Mutational analysis of a minibinder against bacterial peptide deformylase

The surface of peptide deformylase that the binder covers consists of a long, proline-rich loop, the strands beside it and the edge of a helix. The binder is a helical protein of 92 residues. Every structure and every effect on binding described here comes from computation rather than measurement.

Target sequence: MNQTSDAYTIAQLGHAVLREVASEVDNIHSDECQQLIKTMMLAVEEAGGVGIAAPQIHHSLRIFIICSKPNARYPDAPLMRPTAIINPEILHCSNEKTKGWEGCLSVPSLRGLVPRHDQITVRYYDQQGELQQKELTGFIARIFQHELDHLNGLTFIDQVETTRDLISEVEWYRQFAAAQS

Starting binder sequence: MTKEEVLNFLVRSLSDQVKQLAIFNDDEEDFEEAAKVEVEIYRRLPKKSKVKISEEELLEAYEKYIEENDYSDEEAEERKEFLEKVIELLDQ

The predicted pose of the binder on its target:
């Protein structure tokens, strides 16, 4: 395996790695795991994204990054430090769901209006190997659910209620760019 | 969005931001940067929706939200301190 600091490509929908159930990370402190996290943080920053999962850069491991911040696509997103989430699971989720627009680096031409649980209780290990259990809501809960799907071989396309809730990225920008002017 | 919808969004956004600070952030610079984000939302969203939300209206709705969610004393205090910082920045 090449050095993870700069050498990556983004797996595109149709690639087999995006349909695998990712493996748990056995040794979070290993140089390999820590280098992968560094590469993922660089990848999501370069893409201007709010999250990325390891399978999207061809590593079938249960790691993703959440890094919500205000941006052109999500101007009302809350701010947080980029955070590695390792071996995550959802313990509980609300009955209430809200639809919201999602897109990902692995499906660059489309966005989907996806229902997600408003509130989730999650468990995961952080980059230091410490066990965390948290209640997440809103946009952060949406990102967590989106990225967890990647670890289970799913994308937002699998989660729309109907294909009528898909929109081309060009049309999405045209509608939302006009709404913001 | 109606005025009520905008107000509810602002209140939820403030509380979510405090939650993110407690979960993912851990220093004073993060606290101030998060407050600046909420200042921008408060300035932008009502204007986009063509409604007016006073600072007093926001405070009253936020305190009601805190009470309705049965937060611990510590969680409630953190939320109140955060809104105080947001208002401080708005008044500059």

The starting design cannot be placed on the target with confidence. All mutations are in the binder, and each variant is compared with the parent sequence, the best design up to that point.

1. Phe9His, in helix 1, is predicted to strengthen binding. The complex now has a defined arrangement, in which His9 forms a hydrogen bond with target Asp76. An imidazole can donate such a bond and a phenyl ring cannot, which probably helps to locate the binder. The mutation is carried forward.

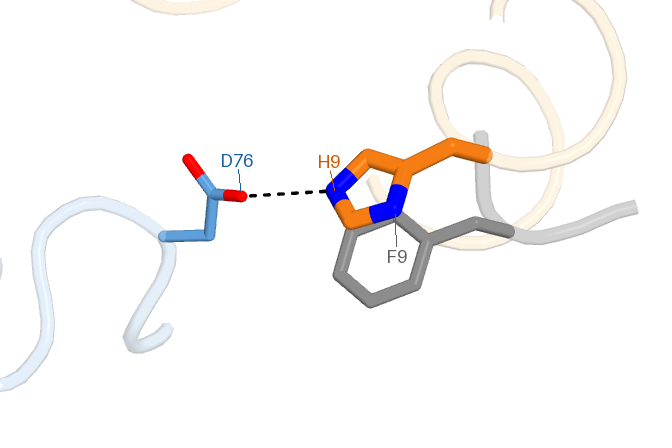
Phe9His is shown near target Asp76, with the old side chain in gray, the new one in orange and target residues in blue. In every panel, a dashed line is a polar contact in that particular model; the description keeps to bonds found in a majority of the models.

2. With His9Asn, computed binding goes down. The binder's position becomes uncertain again, leaving no dependable bond to target Asp76. Asparagine is also a donor, so histidine's advantage may lie in its reach or ring geometry. His9 stays.

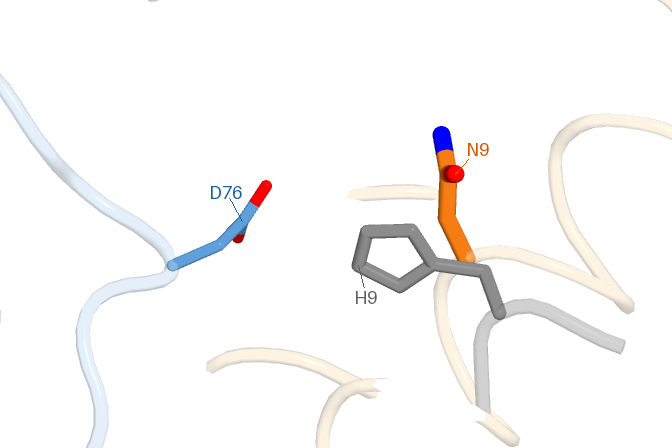
His9Asn is shown with target Asp76.

3. The Arg44Tyr variant, altered in helix 2, is expected to be a much weaker binder. Arg44 forms a salt bridge with target Asp76, lies against target Pro75 and hydrogen-bonds to that proline's backbone. Tyrosine has no charge to offer the aspartate, which may explain why no reliable complex emerges. Arginine is retained.

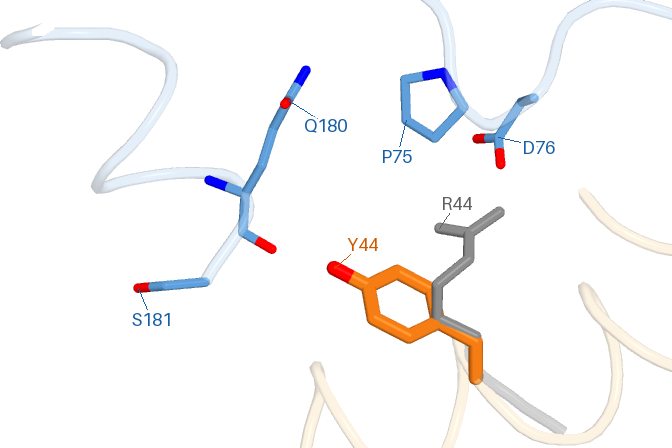
Arg44Tyr, laid onto the earlier design's pose, is shown with target Pro75, Asp76, Gln180 and Ser181.

4. Leu59Lys leaves predicted binding essentially unchanged. Neither side chain at this helix 3 position makes lasting contact with the target. Binder Arg44 stops packing against target Pro75, apparently at little cost, and the mutation is not adopted.

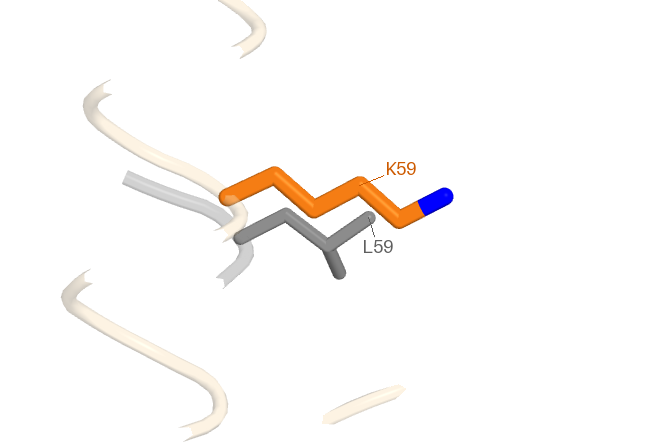
Leu59Lys is shown, with no target residue close enough to draw.

5. For Arg44Asn, predicted binding is sharply reduced, and the variant is discarded. Short, neutral asparagine cannot reproduce the salt bridge to target Asp76, and the docking is unresolved. Since tyrosine fares similarly, arginine's combination of length and positive charge appears to matter more than polarity alone.

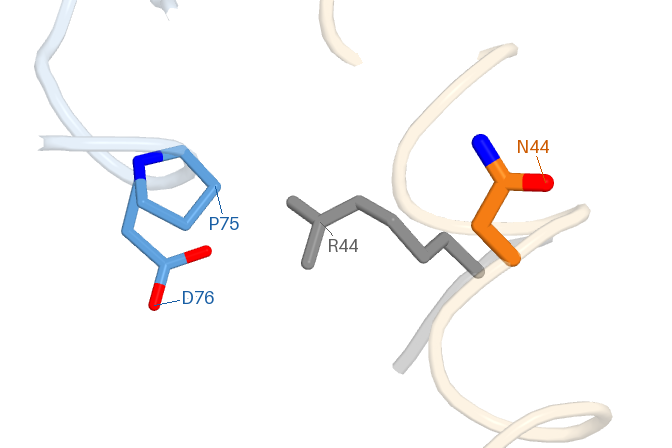
Arg44Asn is shown with target Pro75 and Asp76.

6. Phe24Leu, in helix 1, is predicted to weaken binding greatly. The parent's ring rests on a largely nonpolar patch formed by target Met80, Thr83, Leu136 and Ile140, whereas the variant has no well-defined placement. Leucine is hydrophobic too, but is probably too small to span this patch. Phe24 remains.

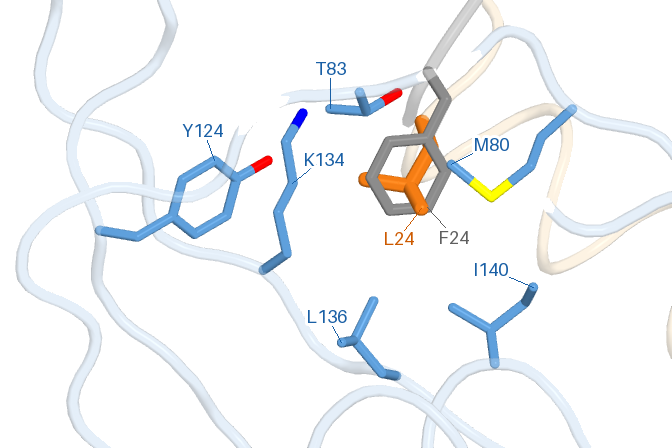
Phe24Leu is shown with target Met80, Thr83, Tyr124, Lys134, Leu136 and Ile140.

7. Gln20Thr, also in helix 1, is far superior by the score. Threonine keeps the glutamine's contacts with target Pro78 and Ile140 and adds one with target Met80. A compact, branched side chain with a methyl group plausibly fits this nonpolar site better than a long, flexible amide. This variant becomes the parent sequence.

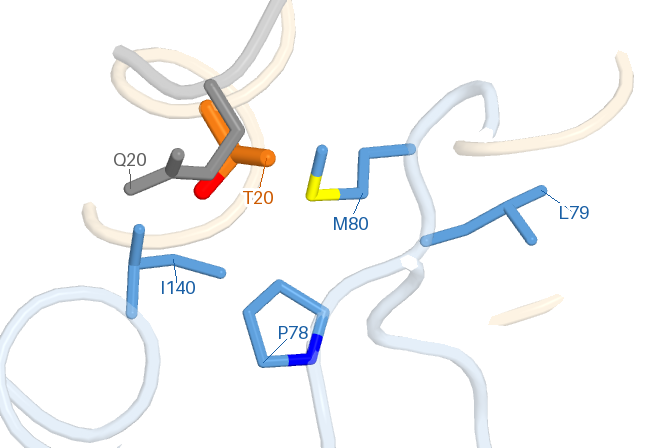
Gln20Thr is shown with target Pro78, Leu79, Met80 and Ile140.

8. When Asp16Glu, Ile23Ala, Lys48Glu and Lys80Arg are combined, computed binding goes up. Glu16, one methylene longer than aspartate, packs against and hydrogen-bonds to target Thr137, where Asp16 had no persistent partner. Ala23 only grazes target Lys134 and Leu136, on which isoleucine rested. Glu48 gives up the lysine's contact with target Gln180, and binder position 80 stays out of the interface. Binder Lys19 and Asn25 also gain contacts with target Thr137 and Arg81, respectively. The new hydrogen bond is a possible cause, but no mutation is isolated, and all four are carried forward.

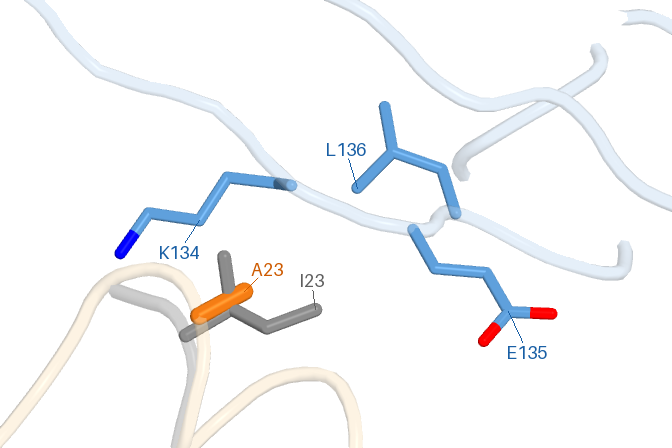
Ile23Ala is shown with target Lys134, Glu135 and Leu136.

9. Glu68Asp scores about the same as the parent sequence. It shortens an acidic side chain in helix 3 that has no stable contact with the target in either form, and it is set aside.

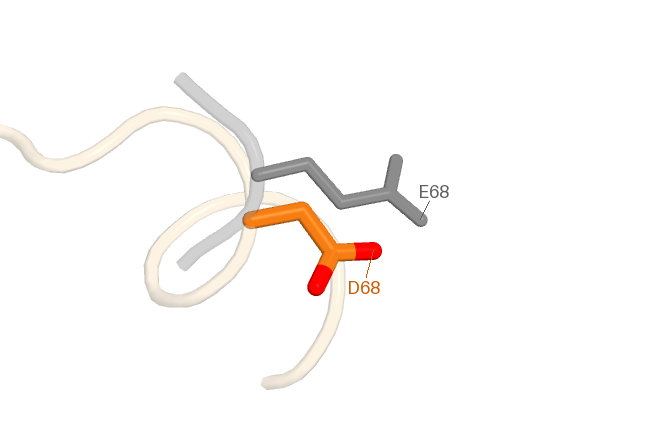
Glu68Asp is shown, with no target residue within drawing range.

10. After Pro46Thr, predicted binding is virtually unchanged. Although close in sequence to binder Arg44, this helix 2 position engages the target with neither residue. The proline stays.

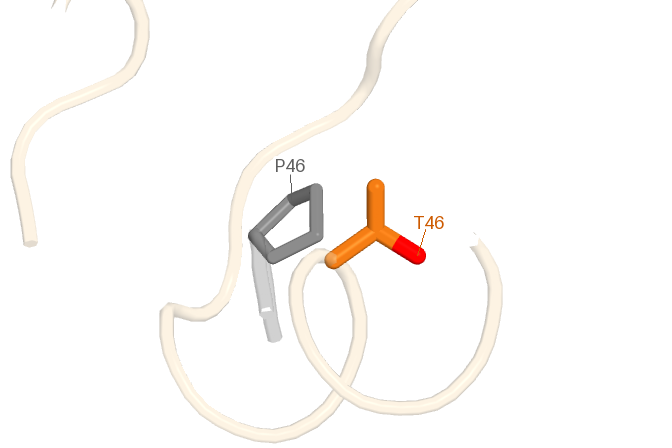
Pro46Thr is shown, without any target residue near enough to include.

11. The variant carrying Glu16Val, Glu29Leu and Glu33Phe is expected to be a far weaker binder. Its orientation on the target is uncertain. Valine cannot make the hydrogen bond from Glu16 to target Thr137, while in helix 2 Glu29 had no regular partner and Glu33 only brushed target Leu79. Either the missing bond or the exchange of three acids for hydrophobic groups could be responsible. None is kept.

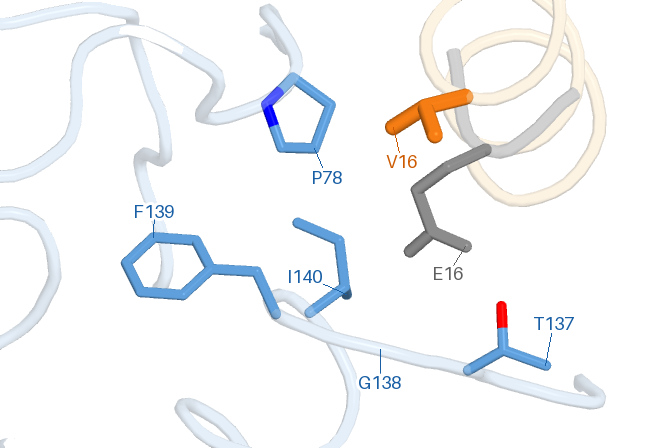
Glu16Val is shown with target Pro78, Thr137, Gly138, Phe139 and Ile140.

12. Together, Ala23Pro, Glu29Gly and Val37Ala are predicted to weaken binding severely, and they are dropped. No trustworthy complex is obtained. Val37 packs against target Pro70 and Leu79, which alanine would cover less well. Proline and glycine also tend to destabilize helices, and the proline replaces a residue lying just against target Lys134 and Leu136. Lost packing and a disturbed fold cannot be told apart here.

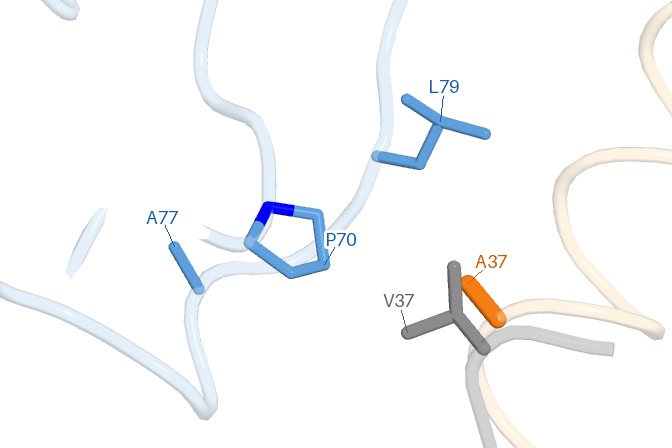
Val37Ala is shown with target Pro70, Ala77 and Leu79.

13. With Lys19Asn, Asn25Gly and Glu84Lys, predicted binding is improved. Lys19 packed against target Glu135 and Thr137 and formed a salt bridge with the former; Asn19 instead hydrogen-bonds to Thr137. Gly25 gives up the asparagine's contacts with target Met80 and Arg81, position 84 in helix 4 remains out of contact, and binder Phe24 loses target Ile140. These contacts do not readily explain the gain, although glycine may ease the turn after helix 1. All three enter the parent sequence.

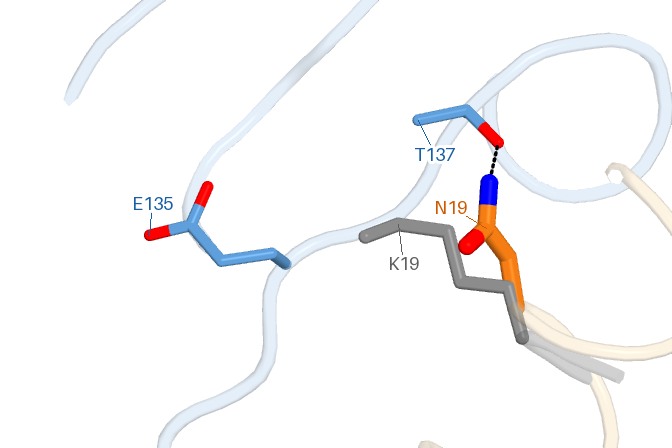
Lys19Asn is shown with target Glu135 and Thr137.

14. Arg43Lys makes no appreciable difference to computed binding. Unlike its neighbor Arg44, this binder residue has no sustained contact with the target, and lysine preserves its charge. The parent sequence stands.

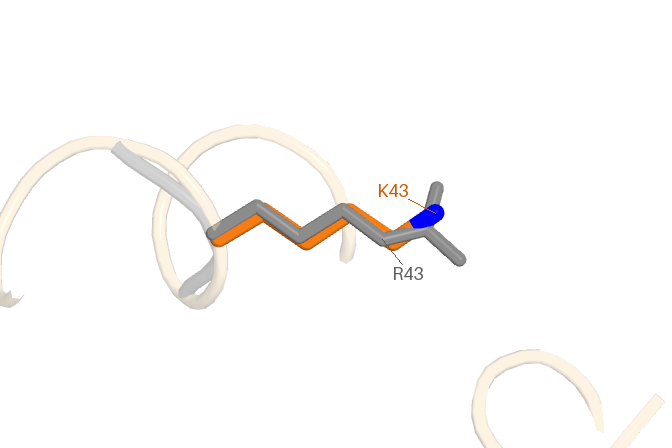
Arg43Lys is shown, with no target residue close enough to appear.

15. The Glu33Lys variant is expected to bind about as well as the parent sequence. Both side chains merely skim target Leu79, so charge at this peripheral position seems to matter little. Glu33 is retained.

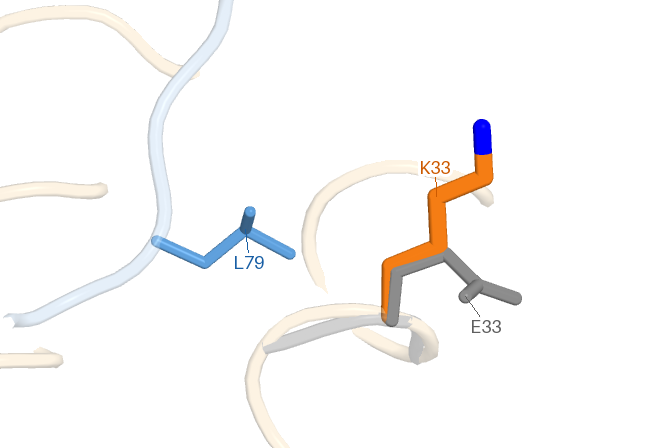
Glu33Lys is shown with target Leu79.

16. The combination of Glu16Asp, Thr20Ser, Asp26Ala and Ile41Tyr is far inferior by the score. Asp16 loses the hydrogen bond to target Thr137. Ser20, lacking threonine's methyl group, keeps target Pro78 and bonds to the backbone of target Leu79, but leaves target Met80 and Ile140. Ala26 forfeits a salt bridge with target Arg81. Tyr41 packs against target Asp76 as isoleucine did, yet binder His9 and Arg44 lose their bonds to that aspartate, perhaps crowded by the ring. Although binder Phe24 regains target Ile140, the losses probably add up, and the set is rejected.

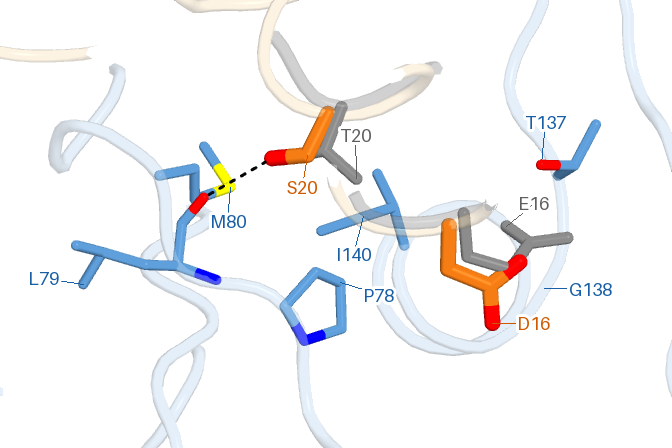
Thr20Ser and Glu16Asp are shown with target Pro78, Leu79, Met80, Thr137, Gly138 and Ile140.

17. With Phe24Tyr, Glu33Arg, Ala34Asn and Arg44Phe, computed binding goes down steeply. Tyr24 preserves the packing against target Met80, Thr83 and Leu136. Arg33 and Asn34 both press more closely on target Leu79, and Asn34 bonds to its backbone, but Arg33 brings a positive charge near target Arg81. Phe44 only grazes target Pro75 and has no salt bridge to target Asp76. Given the single substitutions of Arg44, that loss is a likely contributor, possibly compounded by the repulsion. The variant is not kept.

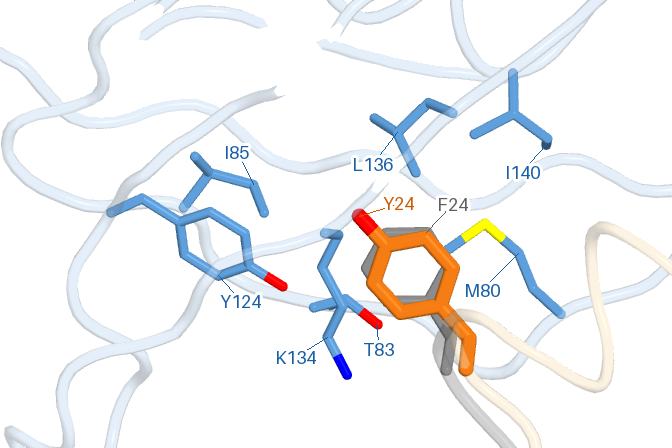
Phe24Tyr is shown with target Met80, Thr83, Ile85, Tyr124, Lys134, Leu136 and Ile140.

18. Gln17Lys, Ala34Trp, Ile41Tyr and Arg44Trp give a variant whose predicted binding is greatly reduced. It has no dependable position on the target. In the parent sequence, Gln17 lies against target Pro78 and hydrogen-bonds to the backbone of target Leu79, Ala34 lightly touches Leu79, and Ile41 and Arg44 meet target Asp76. Large rings may crowd this loop, though removing Arg44 could be enough by itself. These mutations are discarded.

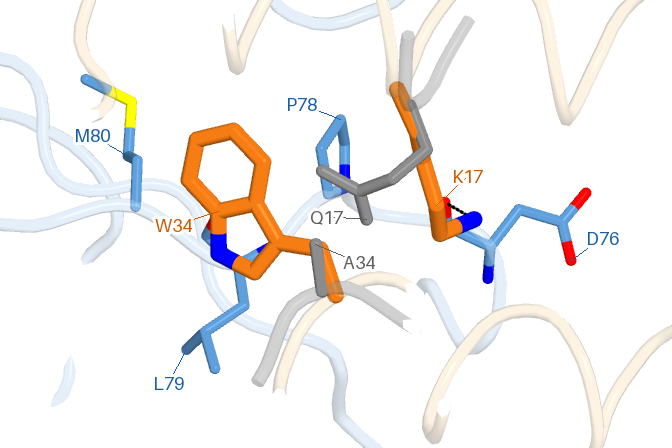
Gln17Lys and Ala34Trp are shown with target Asp76, Pro78, Leu79 and Met80.

The best design is variant 13, which carries Phe9His, Asp16Glu, Lys19Asn, Gln20Thr, Ile23Ala, Asn25Gly, Lys48Glu, Lys80Arg and Glu84Lys. It is expected to be a much stronger binder than the starting design, and its interface is modelled with confidence.

Final binder sequence: MTKEEVLNHLVRSLSEQVNTLAAFGDDEEDFEEAAKVEVEIYRRLPKESKVKISEEELLEAYEKYIEENDYSDEEAEERREFLKKVIELLDQ

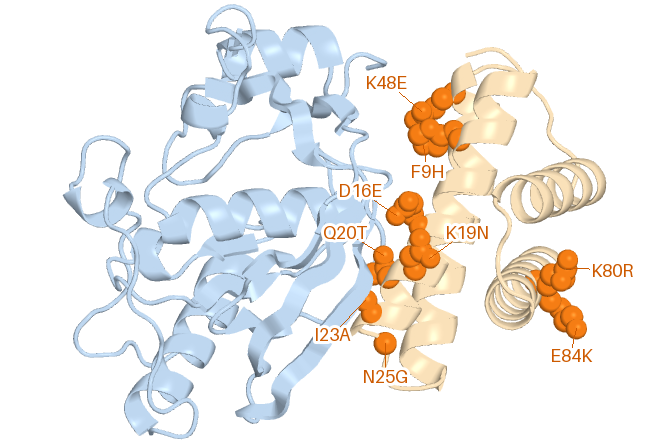
The final complex is shown with the target in pale blue, the binder in pale orange and the side chains that differ from the start as orange spheres.

The predictions favor a binder with a nonpolar center flanked by polar anchors. Single mutations give the clearest support to four binder residues: His9 as a ring-shaped donor and Arg44 as a long cation, both directed at target Asp76; compact Thr20 against target Pro78, Met80 and Ile140; and aromatic Phe24 over target Met80, Thr83 and Leu136.

Other modelled features are not tested in isolation. Binder Glu16 and Asn19 hydrogen-bond to target Thr137, Gln17 to the backbone of target Leu79, and the backbone of Ala23 to target Lys134. Binder Asp26, Asp27 and Asp30 offer negative charge to target Arg81, while aliphatic Val37 covers target Pro70 and Leu79, and Ile41 lies against target Asp76.

The predictions argue against neutral replacements for Arg44, phenylalanine or asparagine at binder position 9, and leucine at 24. More tentatively, they disfavor shorter side chains at 16, 20, 26 and 37, bulky rings at 34 and 41, helix-breaking residues at 23 and 29, and an arginine near target Arg81. The substitutions tried away from the interface, at binder positions 43, 46, 59 and 68, leave predicted binding about where it was.